Engineer: The target is PTS sugar transporter subunit IIA from Lactobacillus, possibly just one domain of it. Its site mixes hydrophobic side chains with charges and exposed loop backbone. How does a minibinder satisfy them together?

Target: MKIEEEYLRVKISKFSELKDCVINLTRKLEPSLSREEILADIKKRDEMGDGLVSTSILIIHVIDQKIKQDTIFYITLENKISYFSVSEKNDYQLAKVILLVINPKHNLTSANHLMNFIKNK

Starting binder: MSEELEERLEELKEKLLELMEELKAEGRSPSEILDAILEAIENSGFELTEEVFRVISNLFEARFGDIPSEDWSQEQMEGQVEIVIEIIISYLND

Folding the sequences together gives this model.
Amino acid sequence: MKIEEEYLRVKISKFSELKDCVINLTRKLEPSLSREEILADIKKRDEMGDGLVSTSILIIHVIDQKIKQDTIFYITLENKISYFSVSEKNDYQLAKVILLVINPKHNLTSANHLMNFIKNK
Amino acid sequence: MSEELEERLEELKEKLLELMEELKAEGRSPSEILDAILEAIENSGFELTEEVFRVISNLFEARFGDIPSEDWSQEQMEGQVEIVIEIIISYLND
């Protein structure tokens, strides 16, 4: 299966709005997942350590066997938002978010644009 | 991309796959196997940043973190190694 990659620019001001954005994107992709299931998937992964890649870039993971179409969303935030990293015990100003919506049973075979997104200023 | 760079990347690809297969056969945990992969990449002589290693870790954990290594298929391991190489190529070509 080929992974889908989508680019978005969003205007949000705080992390709770980012969570709503993540839930909406995931539900459009996979309507069988509820808000509660998506939040639980995110929390389960965060218990292993958050997905902070750099001081301003966070990977959010929605890992669920109900996912039919593996998708990466490359999200640029028009305004930086505050994020507290439990793993790093520090506050950060997020500028970019990568949302992974992945079925762990699928073979992930490509992530063509991921490093370009991280490095692009 | 130079022929020399392509040969080095192919050597790394083969080494990483052999490493995953070996450690899976030994019954190692996903976290132990990830650590070994990252060490092999670090020792490969490619000059990579912490961001690259964090990306590789995140993608590995998304695919394999909750699955005991005994349950990984050959196809899944081959795909993961290809993703790692793709990330490295993407970094180097930028």

Analyst: It starts by presenting its third and fourth helices and the loop between them. All structures and binding outcomes here are computed, not measured.

Engineer: Take binder glutamate 51 to aspartate and glutamate 86 to tyrosine. Glu51 rests on target Ser54, and Glu86 hydrogen-bonds to target Ala111's backbone.

Analyst: Computed binding falls sharply, and the variant has no reliable placement. Tyrosine may fit that backbone site badly, but either edit could be responsible.

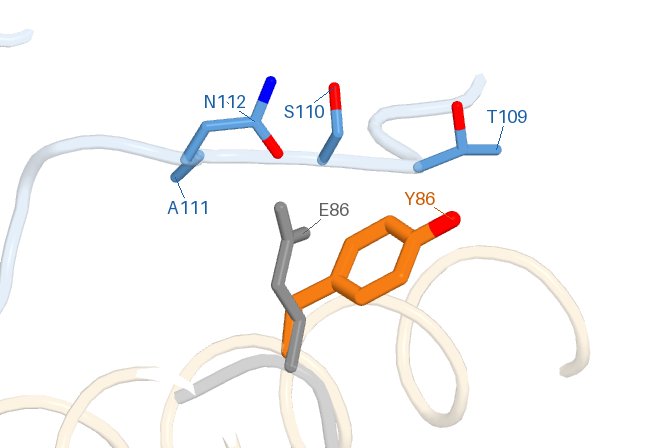
Glutamate 86 to tyrosine near target Thr109 to Asn112, with the old side chain gray, the new one orange and the target blue. These views use one predicted model apiece and draw its polar contacts as dashes; only those that persist from model to model count as bonds in the text.

Engineer: What about asparagine 58 to leucine with glutamate 75 to serine? Asn58 hydrogen-bonds to target Arg45 and His61, and Glu75 to target Asn107.

Analyst: That is a poorer predicted binder. Ser75 keeps its bond, while Leu58 lies against target Gly51, Ile59 and His61 without asparagine's hydrogen bonds, a plausible cost.

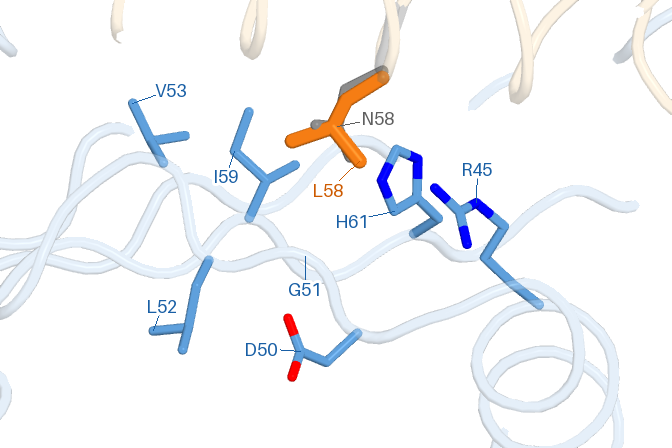
Asparagine 58 to leucine near target Arg45, Ile59 and His61.

Engineer: And serine 31 to leucine with glutamine 76 to lysine? Ser31 has no lasting target contact, and Gln76 grazes target Pro104, Lys105 and Asn107.

Analyst: Computed binding goes up, making this the best design so far. Lys76 hydrogen-bonds to the backbone of target Pro104 and His106, and its amine suits exposed carbonyls. That probably helps, though Leu31, still without a lasting contact, could act indirectly.

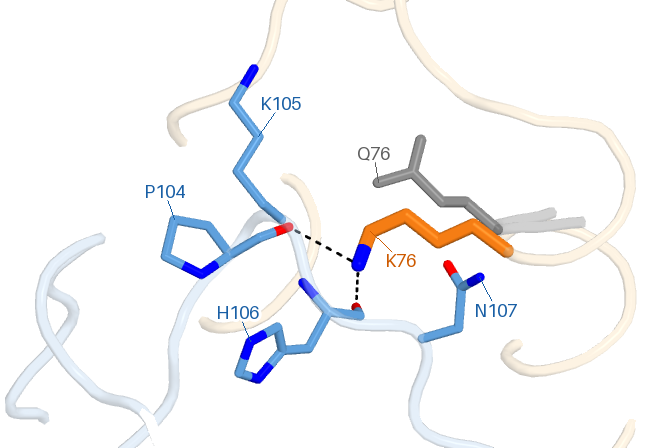
Glutamine 76 to lysine beside target Pro104 to Asn107.

Engineer: From there, glutamine 80 to tyrosine and isoleucine 87 to phenylalanine? Gln80 brushes target Leu108, and Ile87 sits on target Met115.

Analyst: The pair is predicted to weaken binding greatly. No dependable complex emerges, so crowding by either ring is only a guess.

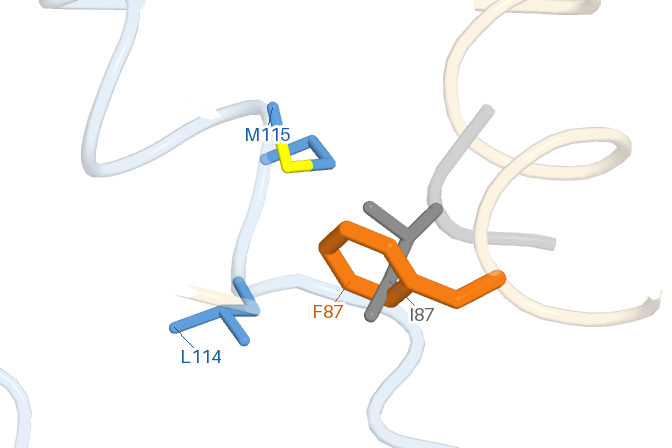
Isoleucine 87 to phenylalanine near target Leu114 and Met115.

Engineer: How about glutamate 75 to threonine and aspartate 94 to tryptophan? Glu75 bonds to target Asn107, and Asp94 lies against target Lys119.

Analyst: This is a far poorer predicted binder, with an uncertain position on the target. Removing an acid beside lysine could hurt, but the edits cannot be separated.

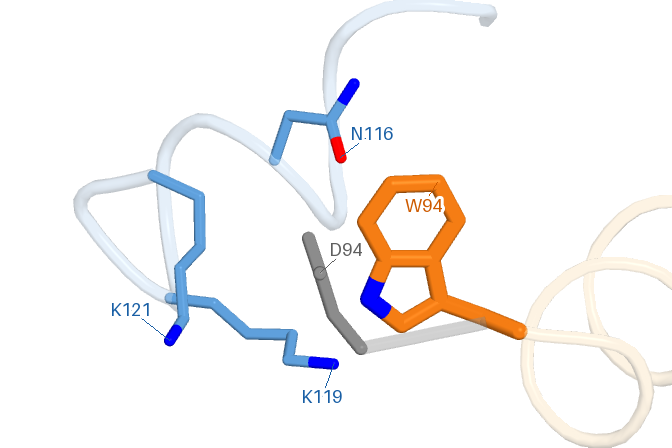
Aspartate 94 to tryptophan near target Asn116, Lys119 and Lys121, with the variant overlaid on the earlier design's pose.

Engineer: Consider isoleucine 67 to lysine and lysine 76 to arginine. Ile67 covers target Pro104 and Lys105, and Lys76 bonds to that loop's backbone.

Analyst: Computed binding drops steeply. Arg76 preserves the backbone bonds, but Lys67 only skims target Pro104. Lost hydrophobic packing seems the likelier cause.

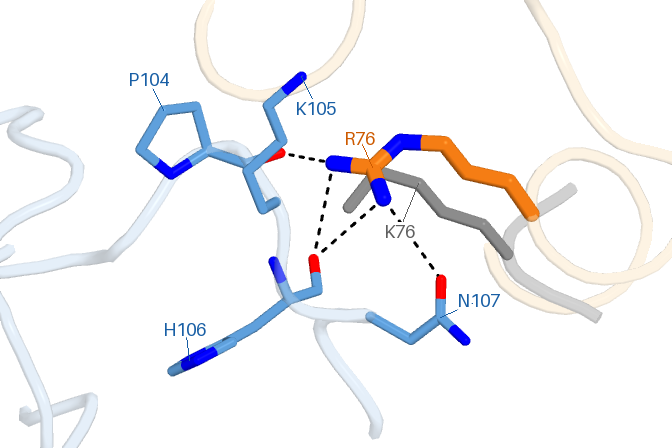
Lysine 76 to arginine beside target Pro104 to Asn107.

Engineer: Suppose asparagine 58 to leucine comes with glutamate 75 to glutamine. The originals bond to target Arg45 and His61, and to target Asn107, respectively.

Analyst: Predicted binding weakens. Leu58 bonds to target His61 only through its own backbone and loses the Arg45 bond, while Gln75 hardly reaches target Asn107. Either loss could matter.

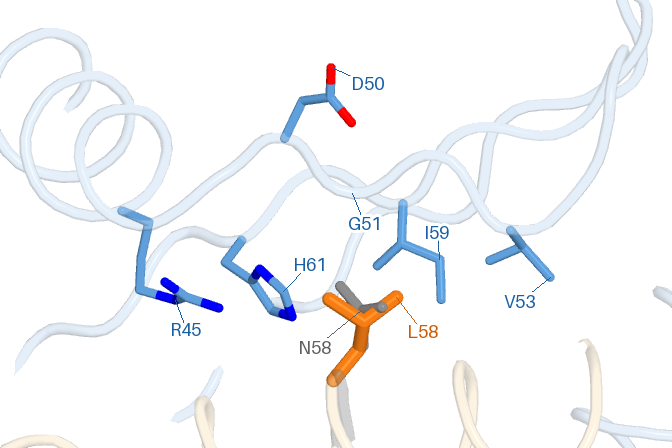
Asparagine 58 to leucine among target Arg45, Gly51, Ile59 and His61.

Engineer: What of alanine 62 to methionine and serine 90 to lysine? Ala62 meets target Ile63, while Ser90 touches target Met115 and hydrogen-bonds to target Asn116.

Analyst: Computed binding goes down a long way. Met62 also reaches target Leu100 and Ile102, and Lys90 loses the Asn116 bond. The methionine may be too large, despite its added contacts.

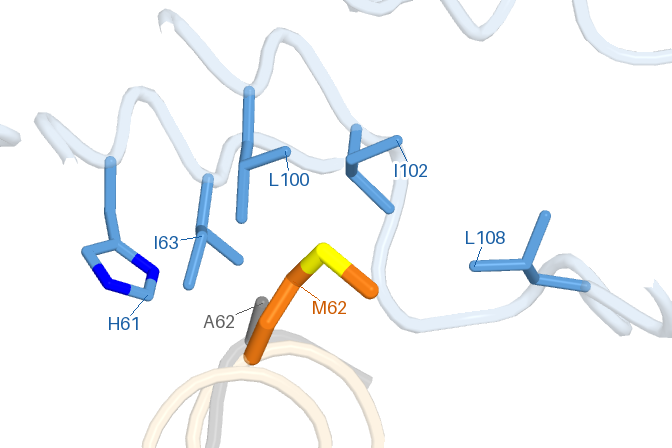
Alanine 62 to methionine near target Ile63, Leu100 and Ile102.

Engineer: Take asparagine 58 to tyrosine and glutamate 75 to arginine, at the positions that bond to target Arg45, His61 and Asn107.

Analyst: The result is a much poorer predicted binder. Tyr58 spreads over target Gly51 to Val53 and bonds to the Leu52 backbone, but gives up asparagine's bonds. Arg75 scarcely meets target Asn107. Broader coverage apparently cannot replace those polar pairings.

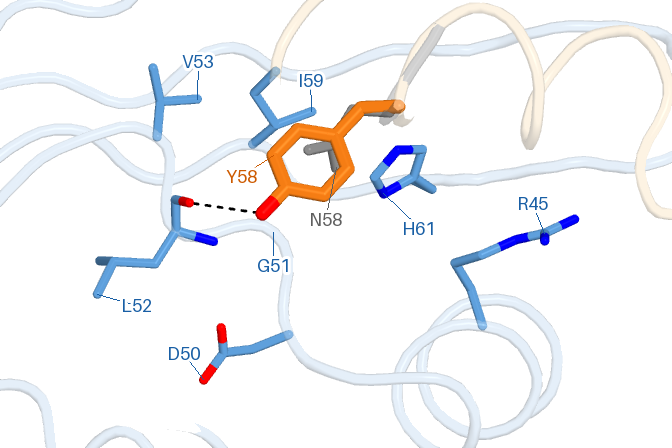
Asparagine 58 to tyrosine near target Arg45, Leu52, Val53 and His61.

Engineer: And glycine 65 to tyrosine with aspartate 66 to glutamine? Gly65 has no persistent contact, and Asp66 forms a salt bridge with target Lys44.

Analyst: These edits are predicted to strengthen binding, and both enter the best design so far. Tyr65 rests on target Met48 and Gln66 on target Ile63. Covering those hydrophobic side chains may outweigh the lost salt bridge.

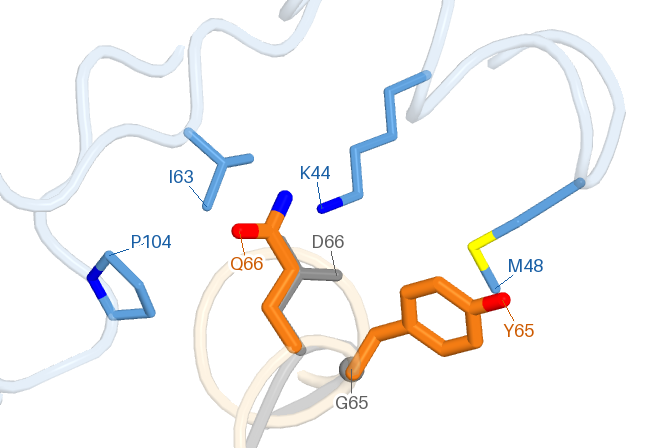
Glycine 65 to tyrosine and aspartate 66 to glutamine near target Lys44, Met48 and Ile63.

Engineer: Building on that, arginine 63 to glutamine and glutamate 86 to glutamine? Arg63 contacts target Leu108 and bonds to its backbone. Glu86 bonds to target Ser110 and the Ala111 backbone.

Analyst: This is a better predicted binder and becomes the best design so far. Gln63 keeps only the packing. Gln86 retains the Ala111 bond and trades the Ser110 bond for one to target Asn112. An amide, which both donates and accepts, may suit this loop, though neither edit is isolated.

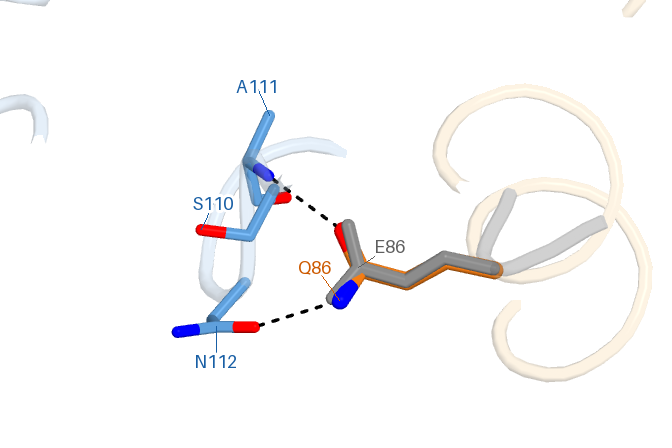
Glutamate 86 to glutamine beside target Ser110, Ala111 and Asn112.

Engineer: What about alanine 62 to leucine and tyrosine 65 to tryptophan? Ala62 now lightly contacts target His61, Ile63, Leu100, Ile102 and Pro104, and Tyr65 covers target Met48.

Analyst: Computed binding goes down heavily. Leu62 presses into the hydrophobic patch and Trp65 stays on Met48, but binder Leu59 loses target Leu100 and binder Gln66 loses target Ile63. As with methionine, bulk at 62 may displace neighbouring contacts, though tryptophan could contribute.

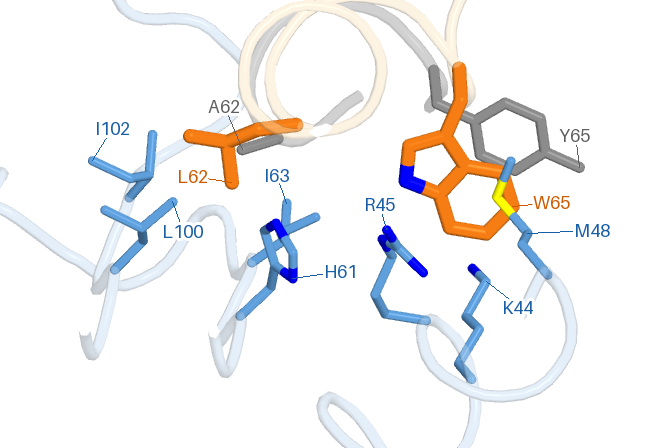
Alanine 62 to leucine and tyrosine 65 to tryptophan near target Met48, Ile63, Leu100 and Ile102.

Engineer: Consider asparagine 58 to aspartate and lysine 76 to glutamate. Asn58 bonds to target Arg45 and His61, and Lys76 to the target's Pro104 and His106 backbone.

Analyst: Predicted binding is far weaker. Asp58 forms a salt bridge with Arg45 but loses the His61 bond. Glu76 loses its backbone bonds, presumably because a carboxylate cannot donate to carbonyls.

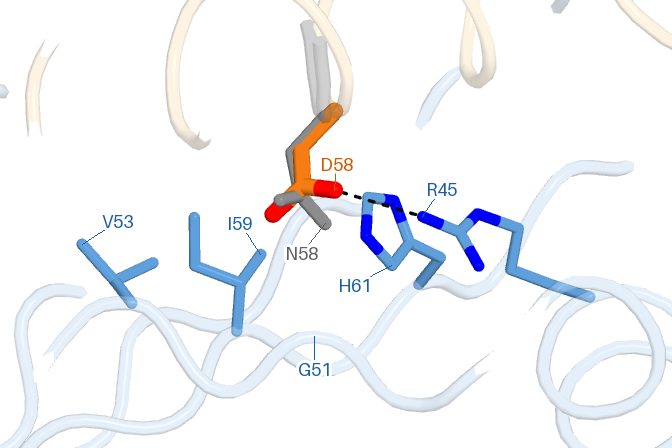
Asparagine 58 to aspartate near target Arg45, Ile59 and His61.

Engineer: How do glutamate 51 to glutamine and arginine 54 to lysine fare? Glu51 touches target Ile118. Arg54 contacts target Val53, bonds to target Leu52's backbone and pairs with target Glu88.

Analyst: Computed binding is about the same, so neither is kept. Lys54 retains only the Val53 contact, while Gln51 adds packing and a backbone bond there. The changes may offset each other, or simply matter little.

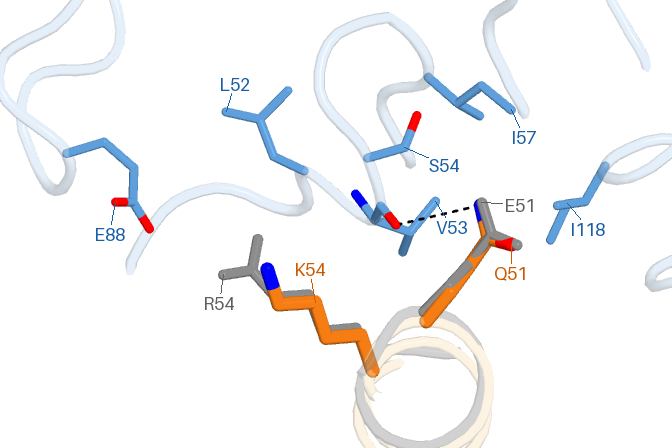
Glutamate 51 to glutamine and arginine 54 to lysine near target Leu52, Val53, Glu88 and Ile118.

Engineer: And glutamate 18 to alanine with glutamate 51 to glutamine? Glu18 has no regular target contact, and Glu51 leans on target Ile118.

Analyst: Predicted binding hardly moves, and the edits are dropped. Ala18 forms no lasting contact, and Gln51 touches target Val53 and Ile118. The charge at 51 looks dispensable.

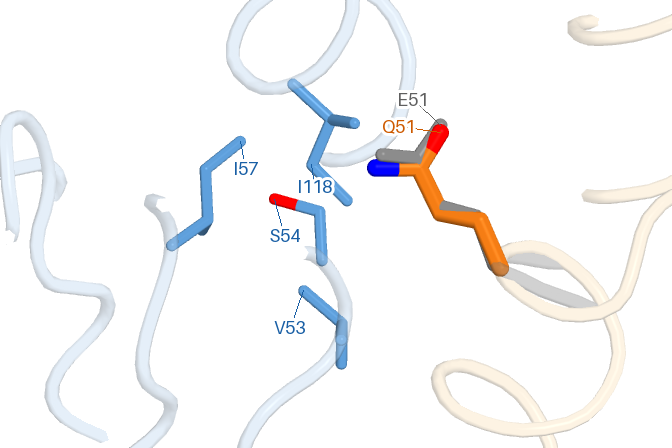
Glutamate 51 to glutamine near target Val53 and Ile118.

Engineer: Take arginine 54 to lysine with isoleucine 83 to valine. Arg54 engages target Leu52, Val53 and Glu88, and Ile83 lies along target Leu108 to Ser110.

Analyst: This is an equivalent predicted binder and is not adopted. Val83 keeps the same partners. Lys54 again loses the backbone bond and salt bridge, suggesting they add little.

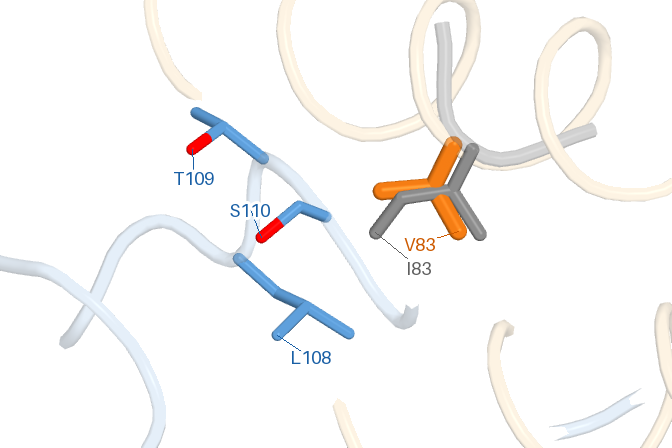
Isoleucine 83 to valine beside target Leu108, Thr109 and Ser110.

Engineer: What of leucine 59 to methionine and glutamine 86 to arginine? Leu59 contacts target Leu100 and Leu114. Gln86 touches target Ser110 and bonds to target Ala111 and Asn112.

Analyst: Computed binding holds roughly level, so the best design so far stands. Met59 covers the same leucines, and Arg86 keeps just the Asn112 bond. Both positions seem to tolerate flexible replacements of similar polarity.

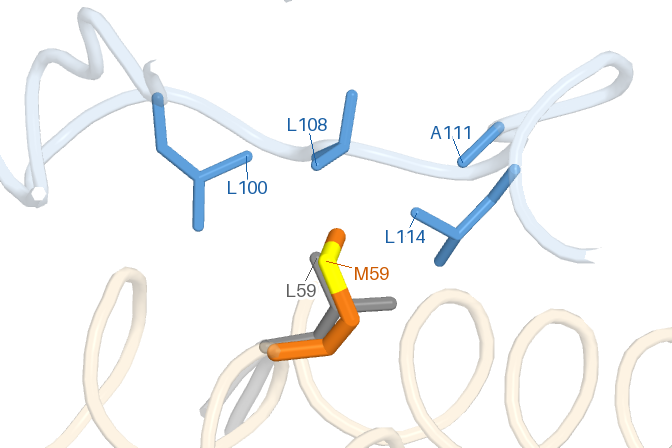
Leucine 59 to methionine near target Leu100 and Leu114.

Engineer: Which design comes out best overall?

Analyst: The one carrying Leu31, Gln63, Tyr65, Gln66, Lys76 and Gln86. It is a far better predicted binder than the start, with a confidently modelled interface.

Final binder: MSEELEERLEELKEKLLELMEELKAEGRSPLEILDAILEAIENSGFELTEEVFRVISNLFEAQFYQIPSEDWSQEKMEGQVEIVIQIIISYLND

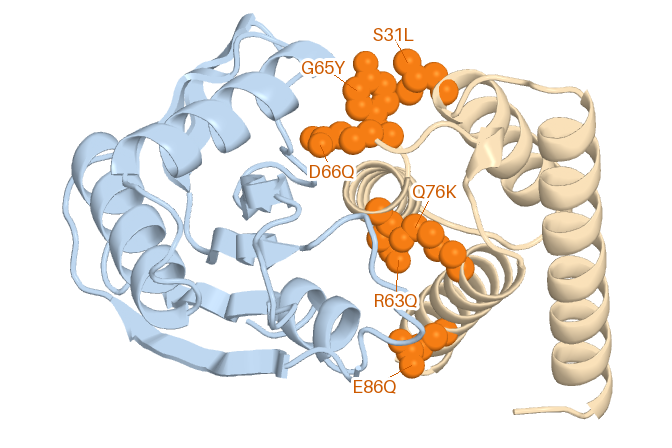
The final complex, with the target pale blue, the binder pale orange and the side chains changed from the start as orange spheres.

Engineer: So what does this target want from a binder?

Analyst: The predictions favor hydrophobic side chains at binder positions 55, 59, 83 and 87, against target Val53, Leu100, Leu108, Leu114 and Met115. They also favor binder Tyr65 on target Met48 and binder Ile67 on target Pro104.

Among the binder's polar residues, they favor Asn58 for target Arg45 and His61, a donor such as Lys76 for the target's loop backbone, and glutamines at 63, 66 and 86. The binder's Glu61 and Asp94 remain paired with target Arg45 and Lys119, while its positions 51 and 54 accept some conservative edits.

They disfavor enlarging the binder's Ala62, replacing its Asn58 or Glu75, and placing lysine at 67, an acid at 76 or rings at 80, 86, 87 or 94. Since every edit comes paired with another, each of these preferences is an inference.